The target was a lipocalin/cytosolic fatty-acid binding domain-containing protein from Clupeocephala.

Target sequence: MKMPRETIGFLMLLSVVHASVRPQKNFDLQKFAGRWYRVGLAYDSPGFVPYRSKLTISTGVVVPQETGNVNVTMWSLLSSGCKRKVYIYERTSVPGVFNYYSSRHRRMNDVTVVETNYNEYALVLKHRKLDKELSQVSLYGRTKKLRTDLMEKFRAYATALGFSKESILTPPSASKQNLKLSYEGVLITEVFKAVLDPFEF

Starting nanobody, numbered sequentially along the chain: EVQLVESGGGLVQPGGSLRLSCTASGMSGIPLRMGWYRQAPGNQRELAATITDNGRINYADSVKGRFTISRDKNTVYLQMNSLKPEDTAVYYCHLLVFKPGFGLEDYWGQGTQVTVSS

Modelled complex:
């Protein structure tokens, strides 16, 4: 853990005072490995609002490491070619809970795999440490299209957490591609970042 | 078994204050959201205030600025100031629990009468 010792004690107290999100019971990283598609997103950061209509289904590959850390490989298509980016999620003492450092925001973020059946879906919560209002909920599928009841349950969960209807996004499974985004010479890199990792916005 | 213990209702004059409390126990999941709904005679039950386990708060427009919701673990409080006759209602504690499998189960208290009358 890269956090200072004082911060560790503070985080434990916060967990006791506030109800905490629990990770998937008996989380198994090896079963979680492989490709996932983000098919749902709830995120209401003001910085992300301009990109809501441009969100597409994105993909990443979860690659466990011997340390228990996880490489999450994301890809994007640019006019200059395919770009690959690797994110390192560091394990914590709690299976299913990871940390990563956001260099853009200079802050640690928690990633919790809240619930998964490993072969179909995963519900993932991200939040910036010590700031519960900067949180994001994502629904991942092993395929680009999930059962309607799972999509409705995702929307209900996000609504129950206080996300507005406008901030709960379920892009179509088949049609939009990142390479077709065209912006008048502006913010193409920012659009691809928002598609790959909306939480950076 | 889930239990919701409510207190704090009563009769008060216009402009007065009351503080409601509700303590939840016996949950087999995460208490995701707690709050208060109210129902005046002849009306449907409506939101007054809610607070989630991640601290998000929602108020009905009719109570904004006068009511304050807060939460300490499994207890939720509603401070009601500047009470008006139209605030007269039965106030119901509401608990939403998250269970494995995307389970959302809600529970309601028995209700606490609040009467604002001169």
């Amino acid at each position: 853990m890269k956090m200072p010792r004082e911060t560790i004690g503070f985080l434990m107290l916060l967990s006791v005072v506030h109800a905490s999100v629990r990770p998937q019971k008996n989380f198994d990283l090896q079963k979680f490995a492989g490709r996932w598609y983000r098919v749902g997103l709830a995120y209401d950061s003001p910085g992300f609002v301009p990109y809501r209509s441009k969100l597409t289904i994105s993909t990443g590959v979860v690659v466990p490491q011997e340390t228990g850390n996880v490489n999450v490989t994301m890809w994007s298509l640019l006019s200059s070619g395919c770009k690959r980016k690797v994110y390192i999620y560091e394990r914590t003492s709690v299976p299913g809970v990871f940390n990563y450092y956001s260099s853009r925001h200079r802050r640690m973020n928690d990633v919790t795999v809240v619930e998964t059946n490993y072969n179909e879906y995963a519900l993932v919560l991200k939040h910036r440490k010590l700031d519960k209002e900067l949180s994001q909920v994502s629904l991942y599928g092993r395929t680009k299209k999930l059962r309607t009841d799972l999509m409705e349950k995702f929307r209900a969960y996000a609504t129950a957490l206080g996300f507005s209807k406008e901030s709960i996004l379920t892009p179509p499974s088949a049609s939009k591609q990142n390479l077709k985004l065209s912006y008048e010479g502006v913010l193409i890199t920012e659009v691809f970042k928002a598609v790959l990792d909306p939480f950076e916005f | 078994e889930v239990q919701l213990v409510e207190s704090g209702g009563g009769l008060v004059q216009p402009g007065g204050s009351l503080r409601l409390s509700c303590t939840a126990s016996g949950m087999s999941g995460i208490p995701l959201r707690m709050g208060w709904y109210r129902q005046a005679p002849g009306n449907q039950r409506e939101l007054a205030a809610t607070i989630t386990d991640n601290g998000r708060i929602n108020y009905a427009d009719s109570v904004k600025g006068r009511f304050t919701i807060s939460r300490d673990k499994n207890t939720v409080y509603l401070q009601m100031n500047s009470l008006k006759p139209e605030d007269t209602a039965v106030y119901y504690c509401h608990l939403l629990v998250f269970k494995p499998g995307f389970g959302l189960e809600d529970y309601w208290g028995q209700g606490t009468q609040v009467t604002v009358s001169s």

All structures were computed, and every statement about binding is a prediction drawn from a modeled interface, not a measurement.

The first variant, T52F, was predicted to bind far more weakly than the starting design. In the parent, this CDR2 threonine lay against target L161, whereas the mutant could not be placed reliably. A phenyl ring was probably too bulky for the site.

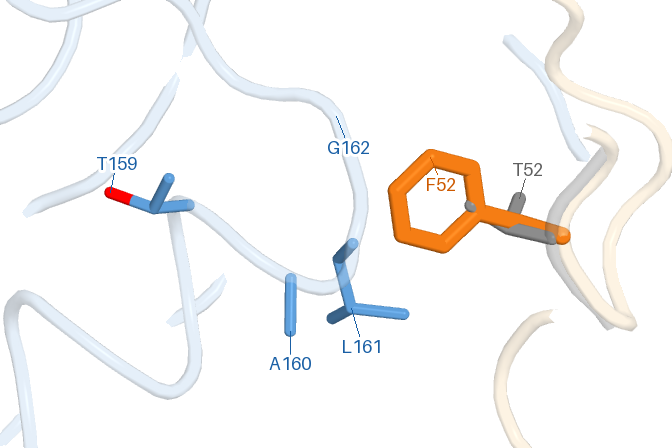
T52F laid onto the parent's pose near target T159 to G162, with the old side chain gray, the new one orange and target residues blue. The close-ups each come from a single predicted structure, whose polar contacts are dashed; the discussion ignores those that don't recur across predictions.

I30L/T52N/D53N/G101S underperformed in silico and gave no dependable pose. Binder I30 had contacted target V21 and R22, T52 and, marginally, D53 had met L161, and the backbone of G101 had hydrogen-bonded to target E115. Any of these could have been disturbed.

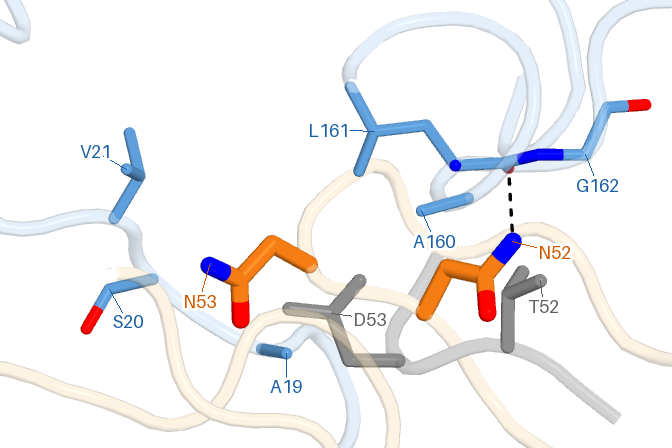
D53N and T52N near target A19 to V21 and A160 to G162.

L104F, in CDR3, was expected to reduce affinity sharply. The leucine had rested on A156 of a target helix, and although phenylalanine kept the site hydrophobic, the complex became uncertain. The starting pose may not have accommodated the ring.

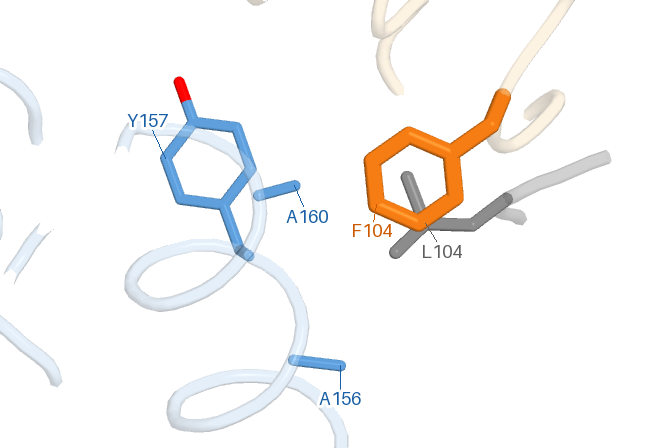
L104F beside target A156, Y157 and A160.

S28G/P100V was a much poorer predicted binder, again without a trustworthy pose. Binder S28 had made no lasting contact and P100 only grazed target E115, so the contacts did not explain the result.

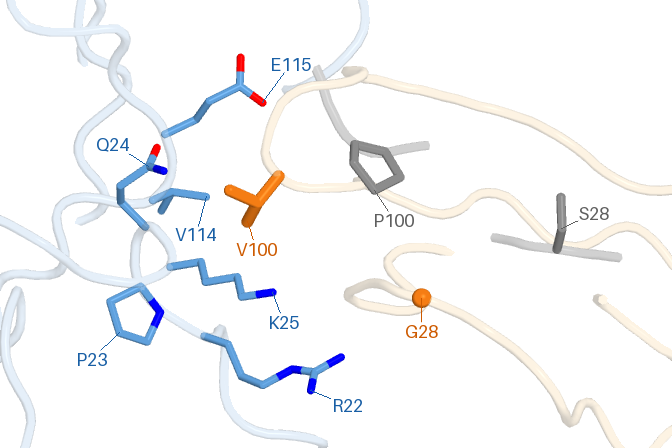
P100V and S28G with target R22 to K25, V114 and E115.

D53G/P100S/L104Y was predicted to be very harmful and left the binding geometry unresolved. Binder D53 and P100 had been peripheral, while L104 had covered target A156. Looser loops or a polar hydroxyl on the helix could have been responsible.

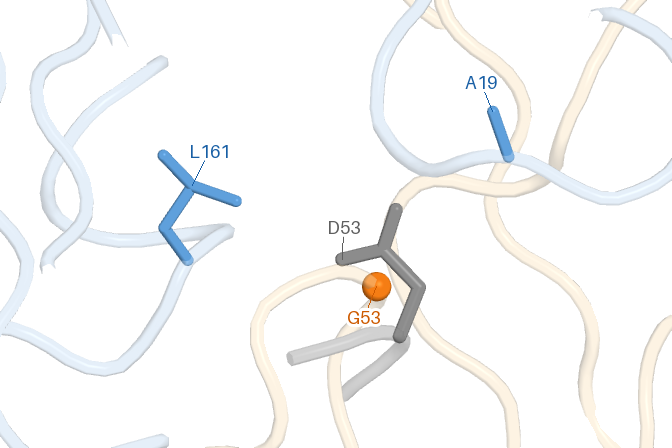
D53G near target A19 and L161.

L32F/F102D also underperformed badly in silico, with no credible complex. Binder L32 had sat against target Y157 and L161, and F102 among Y121, L123, L139, L150 and K153, with its backbone bonded to E115. Aspartate would bring charge into largely hydrophobic surroundings near a glutamate, though crowding at position 32 was also plausible.

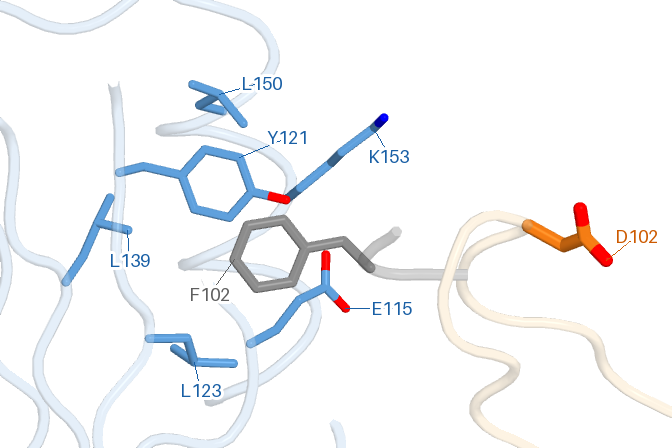
F102D laid onto the parent's pose, among target E115, Y121, L123, L139, L150 and K153.

S28G/G29Y/L104F was predicted to bind more tightly and replaced the starting design as the parent. Positions 28 and 29 in CDR1 had made no lasting contacts, but now the G28 backbone hydrogen-bonded to target R22 and Y29 leaned against that arginine. F104 reached target Y157 as well as A156. The pose shifted, moving binder I30 from R22 toward S20 and giving T52 a hydrogen bond to the L161 backbone, while F102 lost its links to E115 and Y121. Since L104F alone had been damaging, the CDR1 mutations probably favored a pose in which the ring fitted.

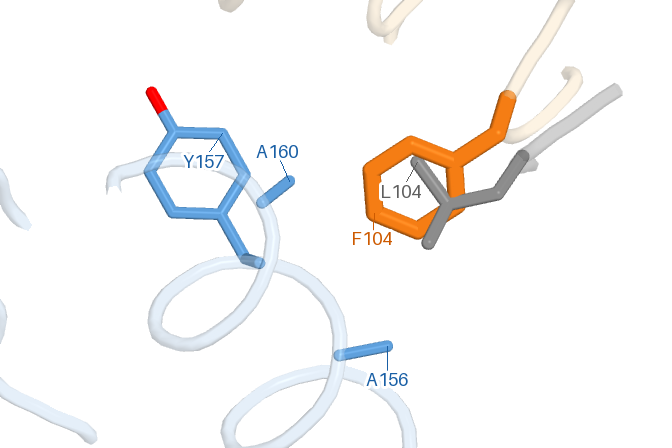
L104F with target A156, Y157 and A160.

I30T/D53L/N54L/R56T outperformed that parent in silico and was carried forward. Binder T30 kept the contact with target S20, which L53 now also reached, having replaced a scarcely engaged aspartate. N54 had hydrogen-bonded to the backbones of target E133 and L161, whereas L54 nestled against S135, L161 and F163. T56 retained the contact with G162 but gave up the arginine's salt bridge to D44 and its contact with F163. In the shifted pose, binder F98 also met target K153. Covering a hydrophobic patch may have outweighed the lost polar bonds, although no mutation was tested separately.

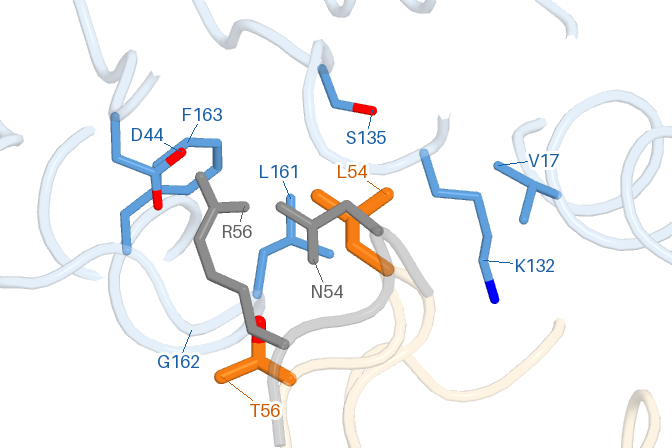
N54L and R56T with target V17, D44, K132, S135 and L161 to F163.

F104Y was predicted to weaken binding drastically. The phenylalanine had lain across target A156 and Y157, and a single added hydroxyl left the complex ill-defined. This suggested that the ring's tip had either no room or no hydrogen-bonding partner, consistent with the earlier variant containing L104Y.

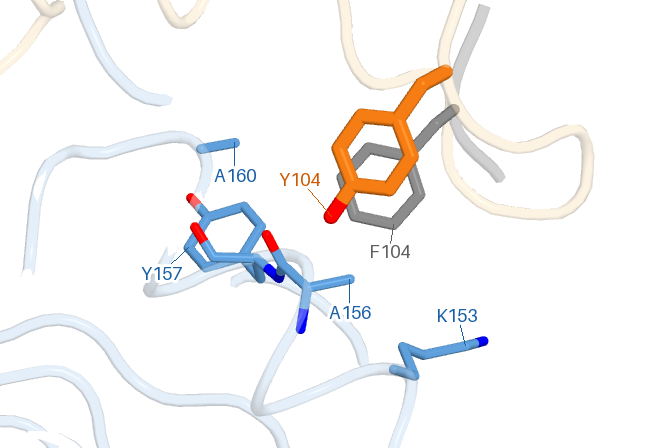
F104Y beside target K153, A156, Y157 and A160.

Y29W/L54H/F98L was predicted to be harmless but no improvement, so the parent stayed. As the pose shifted, binder W29 extended from target R22 to A19 and V21. H54 kept the contact with F163 and added hydrogen bonds to D44 and the backbones of S135 and L161. L98 gained a backbone bond to R22, but retained only Y157 from the phenylalanine's broad footprint on target V114, E115, L123, K153 and Y157. Gains in CDR1 and CDR2 may have offset losses in CDR3.

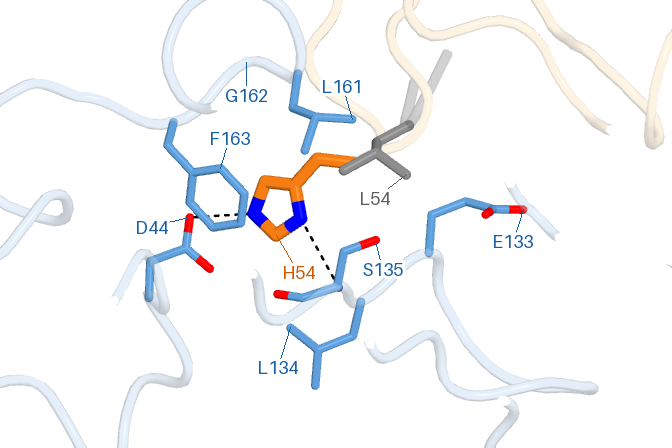
L54H with target D44, E133 to S135 and L161 to G162, alongside F163.

Y29R/L53V/P100D/F104P was a poorer predicted binder. Binder V53 spread over target A19, S20 and V21, but R29 lost the tyrosine's contact with R22, and P104 no longer held the helix at A156 and Y157. D100 put a negative charge near target E115, where proline had made a neutral contact. In the altered pose, binder F98 slid from V114, E115 and L123 toward A156 and A160. Charge repulsion and the loss of two aromatic contacts were both likely costs.

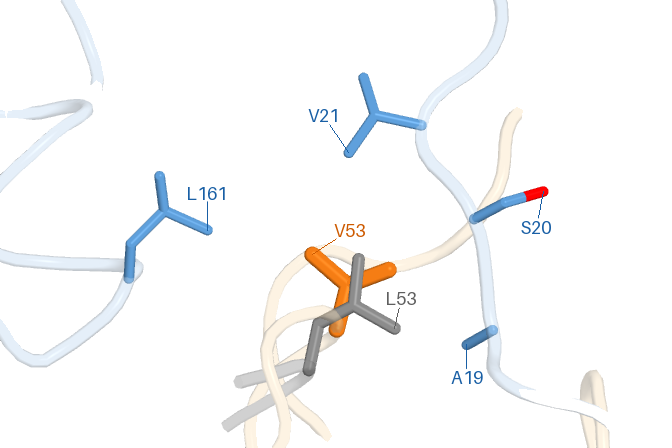
L53V near target A19, S20, V21 and L161.

R33H/L96I was expected to reduce affinity greatly and produced no reliable pose. Binder R33 had only brushed target T159 and A160, while L96 sat on A160. Isoleucine branches closer to the backbone and might have spoiled that fit, but the histidine could not be ruled out.

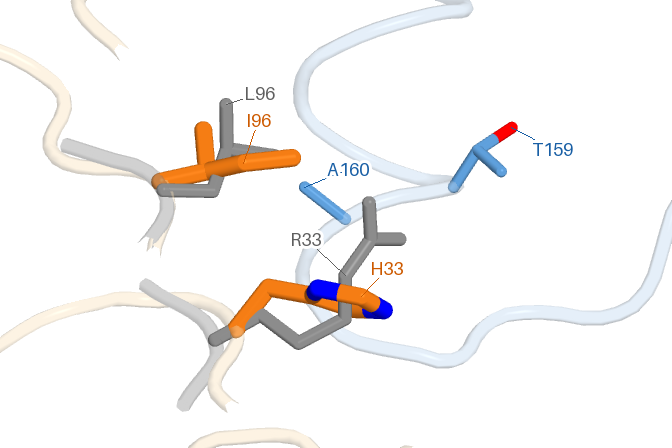
R33H and L96I beside target T159 and A160.

P100V/E105G was predicted to be helpful and became the parent. Binder V100 made only glancing contacts with target R22 and E115, less than the proline had with E115, and position 105 stayed off the target. Elsewhere, binder Y29 and the T30 backbone engaged S20 and F102 regained Y121, while G28 lost its bond to R22 and F98 left K153. The benefit may have come indirectly from a more flexible CDR3. P100V had appeared in a much weaker predicted binder earlier, so it could not be called favorable in itself.

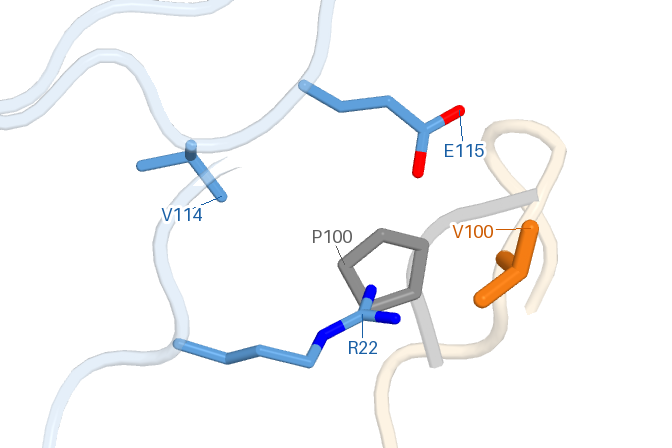
P100V near target R22, V114 and E115.

K99R was expected to enhance affinity and was kept. The lysine had skimmed target R22 and E115, and the arginine only skimmed E115, so direct contacts offered little explanation. The pose shifted, however: binder T30 exchanged its backbone bond with S20 for a hydrogen bond to the R22 backbone, F98 recovered K153, V100 reached Q24, and Y29 largely withdrew. The mutation probably acted by repositioning the loops.

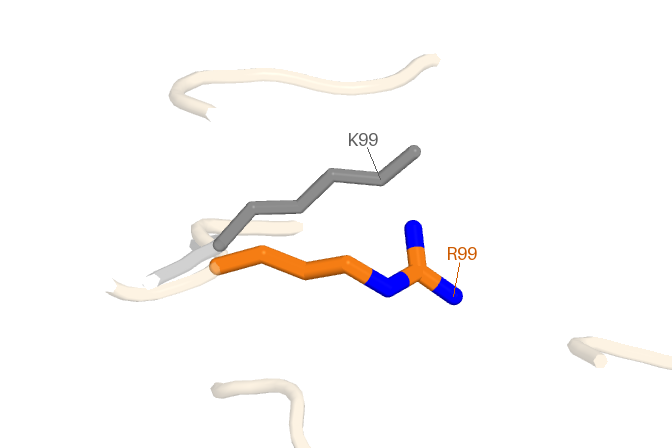
K99R, with the old binder laid onto the new pose and no target residue close enough to be drawn.

Y29W/L32Y was predicted to bind far more weakly and could not be positioned with any certainty. Binder Y29 had become marginal, while L32 fitted against target Y157, A160 and L161. Y29W had been tolerated in an earlier combination, and both variants with an aromatic residue at 32 fared badly. Crowding there was therefore the likelier cause, though it was never isolated.

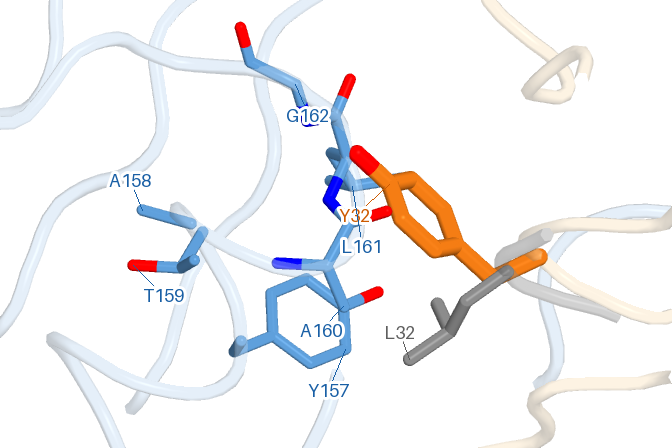
L32Y laid onto the parent's pose beside target Y157 to G162.

The best design was thus the K99R variant, which carried S28G/G29Y/I30T/D53L/N54L/R56T/K99R/P100V/L104F/E105G. It had a confidently modeled interface and was a far better predicted binder than the starting nanobody.

Final sequence: EVQLVESGGGLVQPGGSLRLSCTASGMGYTPLRMGWYRQAPGNQRELAATITLLGTINYADSVKGRFTISRDKNTVYLQMNSLKPEDTAVYYCHLLVFRVGFGFGDYWGQGTQVTVSS

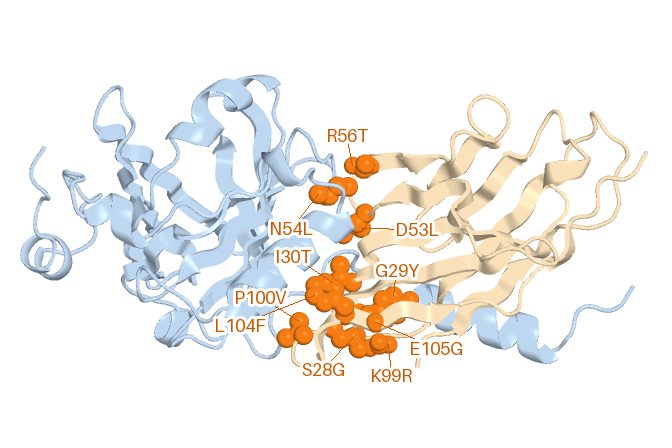
The whole final complex, with the target pale blue, the binder pale orange and the side chains that differ from the start as orange spheres.

Overall, the predictions favored closely fitted hydrophobic cover for target A156, Y157, A160 and L161. In the binder, that meant leucines at 32 and 96, phenylalanine at 104 when accompanied by the CDR1 mutations, and F98 bridging the helix to target V114 and E115. In CDR2 they favored a small threonine at 52, bonded to the L161 backbone, with leucines at 53 and 54 covering L161 and, for L54, F163. Histidine at 54 was tolerated in one combination, and the salt bridge from position 56 proved dispensable. Hydrogen bonds from binder T30 to the R22 backbone and from the G101 backbone to E115 completed the interface, while arginine at 99 appeared to help indirectly.

The clearest things to avoid were phenylalanine at binder position 52 and tyrosine at 104. With less certainty, because they came in combinations, the predictions also disfavored aromatics at 32, proline at 104, and acidic residues at 100 or 102 near target E115.